# Reshaping an antibody against an HTH LytTR-type domain

Our target is an HTH LytTR-type domain-containing protein from Spirosomataceae.

Target sequence: MKTTPNFSKLHVPVKIGSRMKVFPNQILMLKADQNYTHVFLKNGSKILSSTTMGTIEKRLEGNDFFRVNRSTVINTRHIIKTGTKNLEIQTTKTDKPVLVKISRRRTKPFLAFTNLNN

Starting antibody Fv, numbered sequentially along each chain: VH: QVQLVQSGAEVKETGESLNISCKVSGNSLTAQRISWVRQMPGNGLEWMGRIFLYYMFTNYRPSFQGHVTISADKSTSTAYLQWRSLKASDTAMYYCARNVYILNSDGHLTTILDIWGQGTMVTVSS VL: EIVMTQSPLTLPVTPGAPASISCRSSQSLLLYDDGNGLDWYLQKPGQSPQLLIYLGKNRASGVPDRFSGSGSGTDFTLKISRVEAEDVGVYYCMQNFFGYDFGQGTRLEIK

Every structure here is predicted, and every binding outcome is inferred from those models rather than measured.

## 1. Heavy-chain Y55L + Y101F + L109Y, light-chain G99F

Before these swaps, heavy-chain Y55 rests on target F113, Y101 hydrogen-bonds to target D64 and T76, and L109 nestles against target T76, I79 and L116. Light-chain G99 grazes target L10 and H11.

The mutant is predicted to diminish binding. It cannot be placed reliably, so the cause stays open and the starting design remains the current lead.

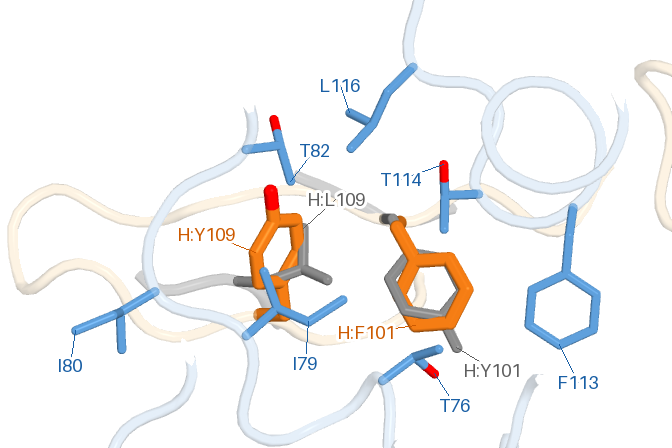
Heavy-chain Y101F + L109Y, with old side chains gray, new ones orange and target residues, including T76, I79 and L116, blue. Only one of the repeated predictions is pictured each time, with dashes for its possible hydrogen bonds; the discussion ignores those that don't recur across predictions.

## 2. Heavy-chain F52Y + M56F, light-chain D33E + Y100I

Heavy-chain F52 leans on target F113, while M56 pairs its backbone with target N6. Light-chain D33 brushes target K93, and Y100 meets target L10.

The predicted effect is negative. Without a trustworthy complex, we cannot single out a swap.

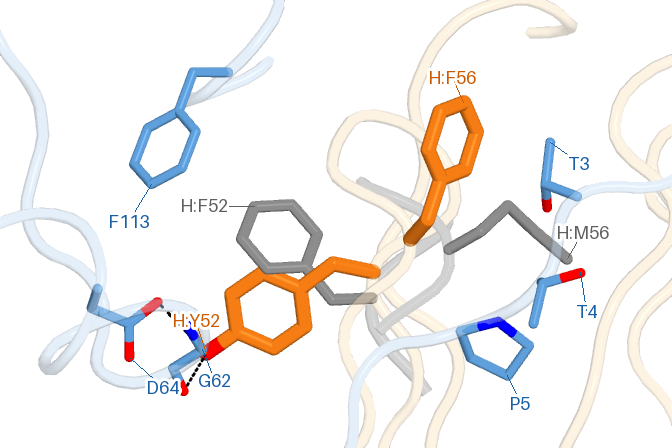
Heavy-chain M56F + F52Y near target T3, P5 and F113.

## 3. Heavy-chain M56I, light-chain G99S

Recall that heavy-chain M56 makes a backbone hydrogen bond to target N6, and light-chain G99 skims target L10 and H11.

This pair is predicted to diminish binding, and its placement is uncertain. Perhaps position 99 needs glycine's flexibility, though either swap could be responsible.

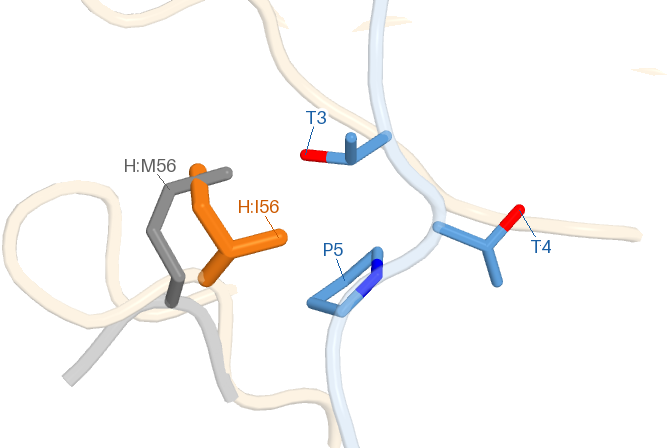
Heavy-chain M56I, laid onto the earlier pose, beside target T3, T4 and P5.

## 4. Heavy-chain F52L + T58A

Both swaps fall in CDR-H2, where F52 touches target F113 and the T58 backbone pairs with target N6 and S8.

Predicted binding is essentially unchanged, so we keep the current lead. L52 only brushes target G62, A58 skims target F7 and S8, and heavy-chain Y101 loses its packing against target T76. The contacts don't explain why this costs so little.

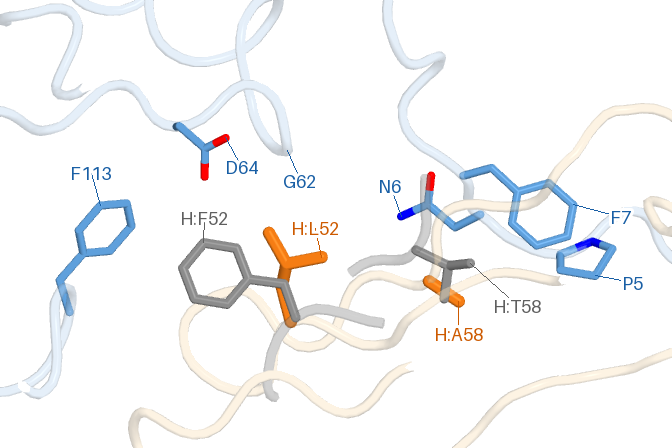
Heavy-chain T58A + F52L with target N6, F7, G62 and F113.

## 5. Heavy-chain F57H + T111I

F57, in CDR-H2, lies across target N6, F7, S8, E61 and G62. T111, in CDR-H3, has no lasting partner.

These swaps are predicted to boost binding greatly, and the mutant becomes the current lead. H57 retains target N6, E61 and G62, while I111 reaches target R77. Histidine may suit those polar surroundings, and isoleucine may cover arginine's hydrocarbon stem, but we cannot divide the credit.

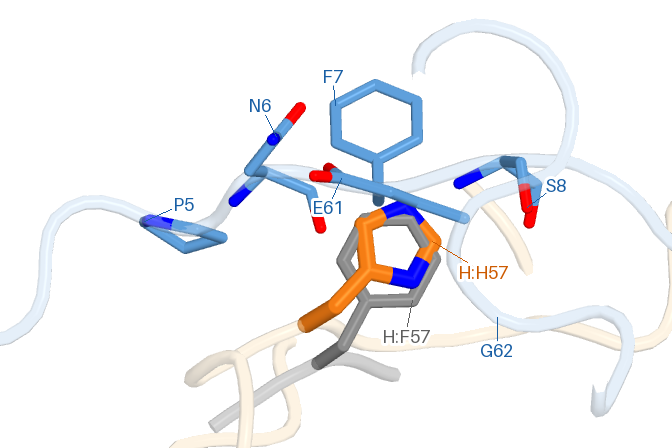
Heavy-chain F57H among target N6, S8, E61 and G62.

## 6. Heavy-chain L29F + Y54F + I111K, light-chain Y100T

Heavy-chain L29 and Y54 graze target N115 and P109, respectively, and I111 rests against target R77. Light-chain Y100 contacts target L10.

Here the predicted effect is strongly negative, with no dependable arrangement. One suspect is repulsion between the new lysine and target R77.

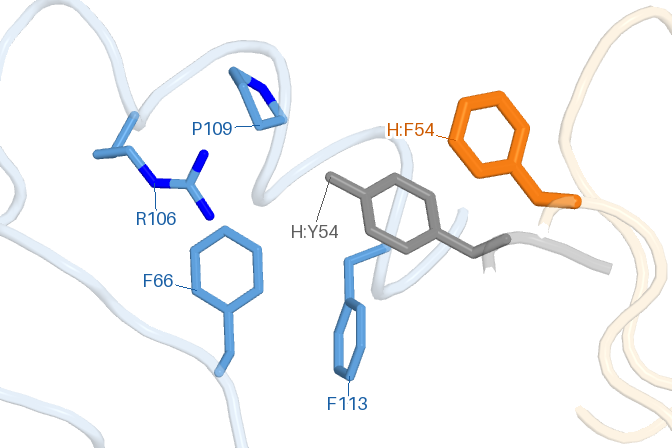
Heavy-chain Y54F, laid onto the earlier pose, near target P109 and F113.

## 7. Heavy-chain Y101W, light-chain Y32L

Consider two tyrosines. Heavy-chain Y101 hydrogen-bonds to target D64 and T76 and touches target T114; light-chain Y32 lies against target I80 and Q90.

Replacing them is predicted to diminish binding sharply. No reliable complex emerges, but tryptophan is bulkier and lacks tyrosine's hydroxyl, which could disrupt those bonds.

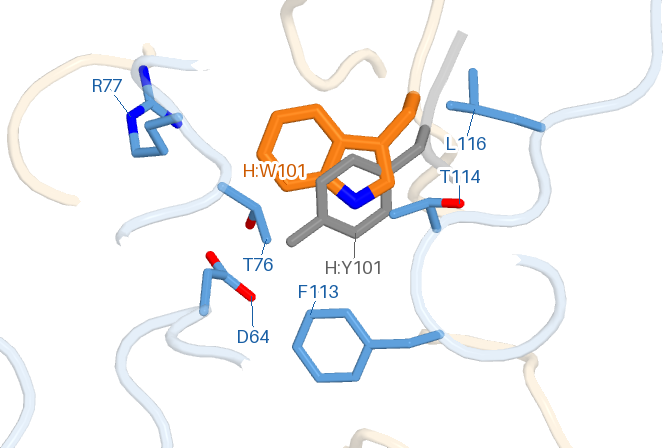
Heavy-chain Y101W with target D64, T76 and T114.

## 8. Heavy-chain Y101P, light-chain N96R

Heavy-chain Y101 starts with those same partners, while light-chain N96, in CDR-L3, hydrogen-bonds to target R77.

We get a large negative predicted effect and no convincing placement. Proline may distort CDR-H3 while removing the hydroxyl, and the new arginine may repel target R77.

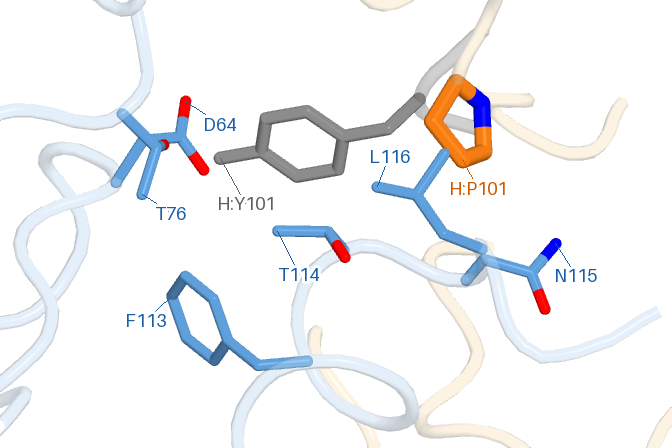
Heavy-chain Y101P beside target D64, T76 and F113.

## 9. Heavy-chain R33W + L109F + T110Y, light-chain F97Y

Heavy-chain R33 forms a salt bridge with target D64 and bonds to the target's F113 backbone. L109 contacts target I79 and L116, and T110 grazes target R77. Light-chain F97 meets target K42.

The combination is predicted to diminish binding severely. Its geometry is unresolved, though losing the salt bridge is a plausible cause.

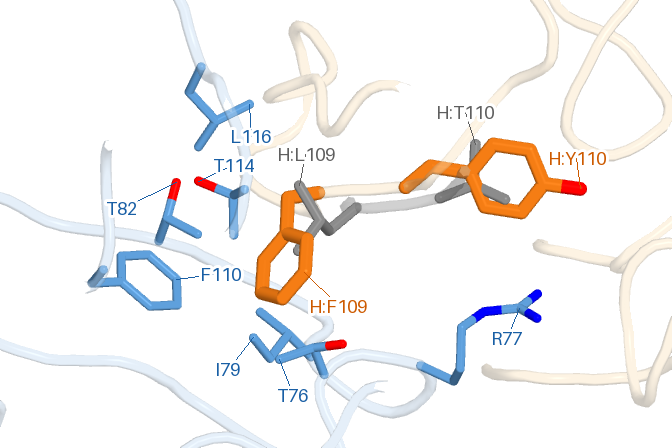
Heavy-chain L109F + T110Y, laid onto the earlier pose, near target R77, I79 and L116.

## 10. Heavy-chain A31Y + T58A + V100T, light-chain F97Y

Heavy-chain A31 and V100 skim target A112 and N115, respectively, and T58 pairs with target N6 and S8. Light-chain F97 leans on target K42.

The predicted effect is positive, and all four swaps enter the current lead. Y31 settles against target A112, A58 keeps the backbone pairing, T100 stays peripheral, and Y97 hydrogen-bonds to target K42. Elsewhere, heavy-chain H57 gains a hydrogen bond to target S8, while light-chain F98 loses its bond to target H11. The tyrosines' added reach may help, but neither is tested alone.

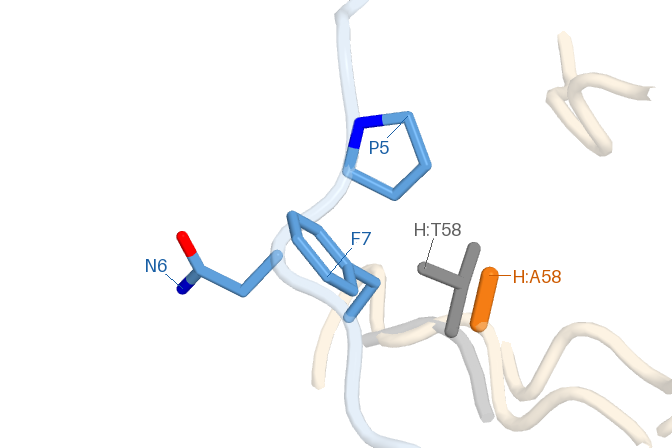
Heavy-chain T58A alongside target P5, N6 and F7.

## 11. Heavy-chain R33L + T110W, light-chain Y32T + Y97N

Heavy-chain R33 holds target D64 and F113, and T110 brushes target R77. Light-chain Y32 touches target Q90, and Y97 bonds to target K42.

This mutant is predicted to diminish binding steeply and finds no credible position. As with R33W, we can suspect the missing positive charge.

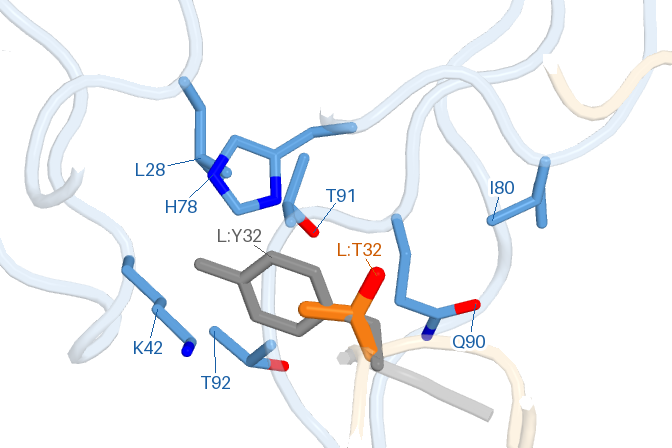
Light-chain Y32T, laid onto the earlier pose, near target H78, I80 and Q90.

## 12. Heavy-chain H57N + N59E, light-chain Y32F + N96Q

Heavy-chain H57 bonds to target S8 amid target N6, F7, E61 and G62; N59 touches target L10. Light-chain Y32 meets target Q90, and N96 bonds to target R77.

The predicted effect is heavily negative. E59 keeps target L10 and F32 shifts to target I80, but N57 and Q96 make only glancing contact. Heavy-chain M56 and A58 lose their backbone pairing, suggesting that CDR-H2 peels away.

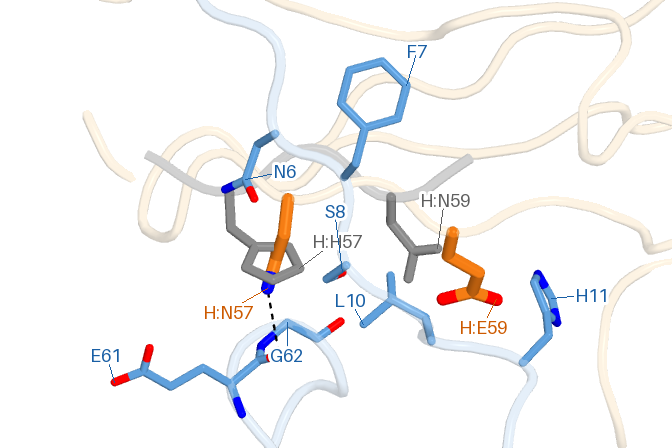
Heavy-chain H57N + N59E with target N6, S8, L10 and E61.

## 13. Heavy-chain Y31F + R98I

Y31, in CDR-H1, sits against target A112, while R98, in CDR-H3, just reaches target N115.

The prediction is neutral, and the current lead stands. Neither new residue holds a contact, and heavy-chain N59 releases target L10, so these interactions may contribute little.

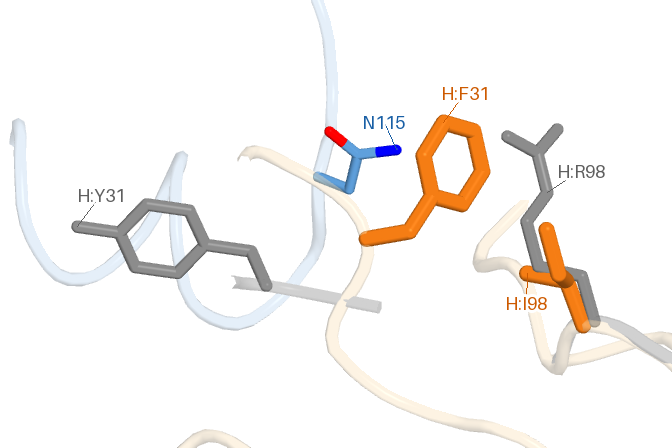
Heavy-chain Y31F + R98I near target N115, with the old binder laid onto the new pose.

## 14. Heavy-chain D106E + H108F, light-chain D33E + N36Y

Heavy-chain H108 rests on target I80, which D106 only grazes. Light-chain D33 and N36 have no regular partners.

Together, the swaps are predicted to diminish binding. F108 keeps target I80, E33 brushes target K93, and E106 and Y36 engage nothing consistently. Light-chain N96 loses a hydrogen bond to target R77, perhaps outweighing heavy-chain Y101's new contact with target L116.

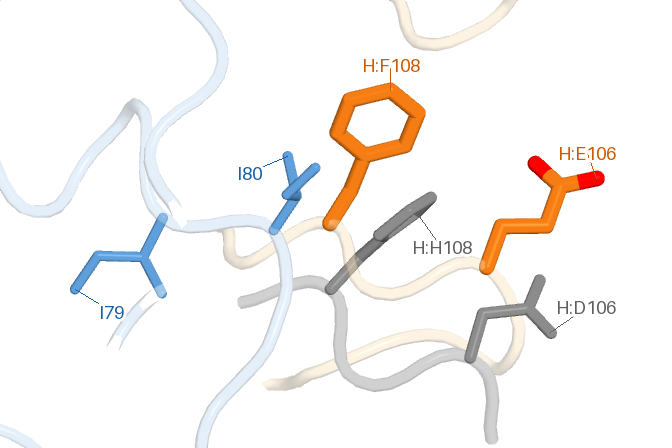
Heavy-chain H108F + D106E beside target I79 and I80.

## 15. Heavy-chain L29P + L109M

Now take two leucines. L29, in CDR-H1, makes no persistent contact; L109, in CDR-H3, touches target I79 and L116.

The pair is predicted to boost binding and joins the current lead. P29 stays unengaged, while M109 pairs its backbone with target I79 and fits against target I79, F110 and T114. CDR-L1 gains contacts with target H78, T91 and T92, although light-chain Y97 loses its bond to target K42. Flexible methionine may fit better than leucine or the rings tried earlier, but proline could contribute indirectly.

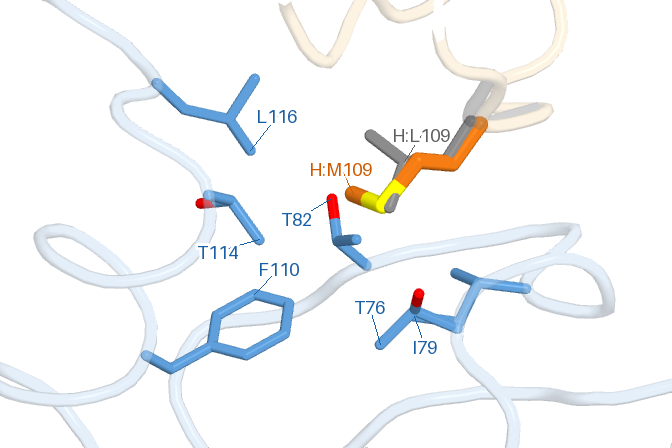
Heavy-chain L109M among target I79, F110 and T114.

## 16. Heavy-chain H108V, light-chain G99W

Heavy-chain H108 contacts target I80, and light-chain G99 skims target L10.

The predicted effect turns out negative. V108 retains target I80 and W99 presses on target L10, but heavy-chain H57 and P62 lose packing against target F7 and L10, respectively. Heavy-chain R50 also approaches the like-charged target R77. Tryptophan's bulk may shift the interface unfavorably, despite new bonding between heavy-chain G107 and target T82.

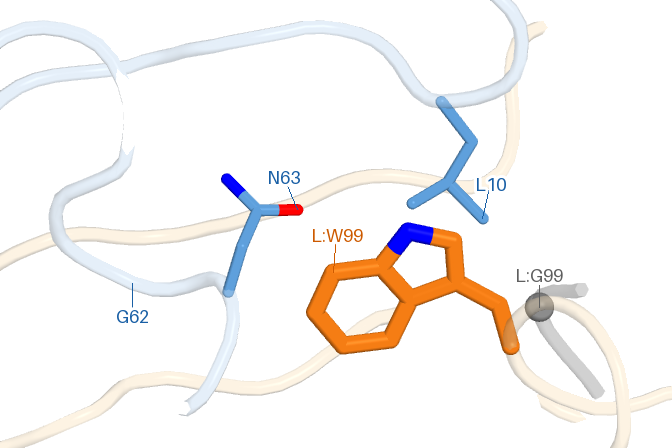
Light-chain G99W near target L10, G62 and N63.

## 17. Heavy-chain F52R, light-chain Y100H

Heavy-chain F52 lies against target F113, while light-chain Y100 lightly touches target L10.

These swaps are predicted to diminish binding drastically, leaving no reliable complex. Position 52 may prefer nonpolar side chains, since the leucine mutant is tolerated and the tyrosine and arginine mutants are not.

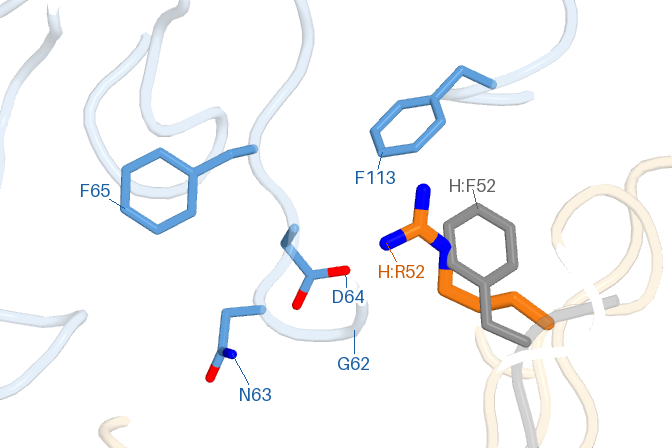
Heavy-chain F52R with target G62, D64 and F113.

## What this target wants

Mutant 15 is our best design, predicted to bind far better than the start. It carries heavy-chain L29P + A31Y + F57H + T58A + V100T + L109M + T111I and light-chain F97Y.

Final sequence: VH: QVQLVQSGAEVKETGESLNISCKVSGNSPTYQRISWVRQMPGNGLEWMGRIFLYYMHANYRPSFQGHVTISADKSTSTAYLQWRSLKASDTAMYYCARNTYILNSDGHMTIILDIWGQGTMVTVSS VL: EIVMTQSPLTLPVTPGAPASISCRSSQSLLLYDDGNGLDWYLQKPGQSPQLLIYLGKNRASGVPDRFSGSGSGTDFTLKISRVEAEDVGVYYCMQNYFGYDFGQGTRLEIK

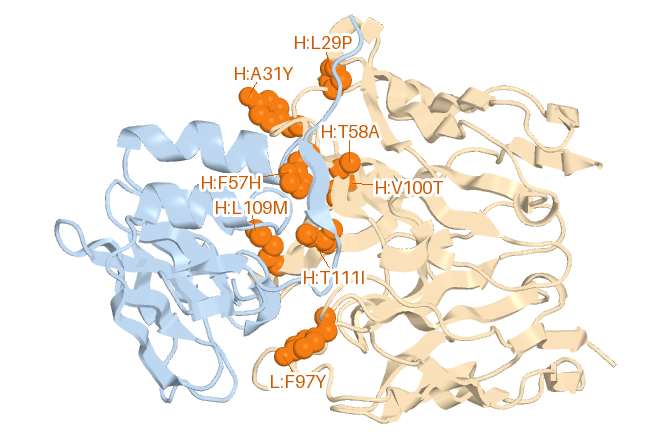
The final complex, with the target pale blue, the binder pale orange and changed side chains as orange spheres.

So what do the predictions favor? They favor backbone pairing of heavy-chain M56, A58 and Y60 with target N6, S8 and L10, alongside histidine at heavy-chain 57. They also favor heavy-chain arginines at 33 and 50 facing target D64, a nonpolar residue at 52 near target F113, and tyrosine at 101 bonding to target T76. Further along CDR-H3, flexible M109 suits the patch around target I79, while hydrophobic I111 shares target R77 with the hydrogen-bonding light-chain N96.

Because the swaps always come in groups, the warnings are inferences: avoid new positive charge near target R77, aromatic rings at heavy-chain 109, replacements for light-chain Y32, G99 or Y100, and anything that pulls the CDR-H2 backbone off the target.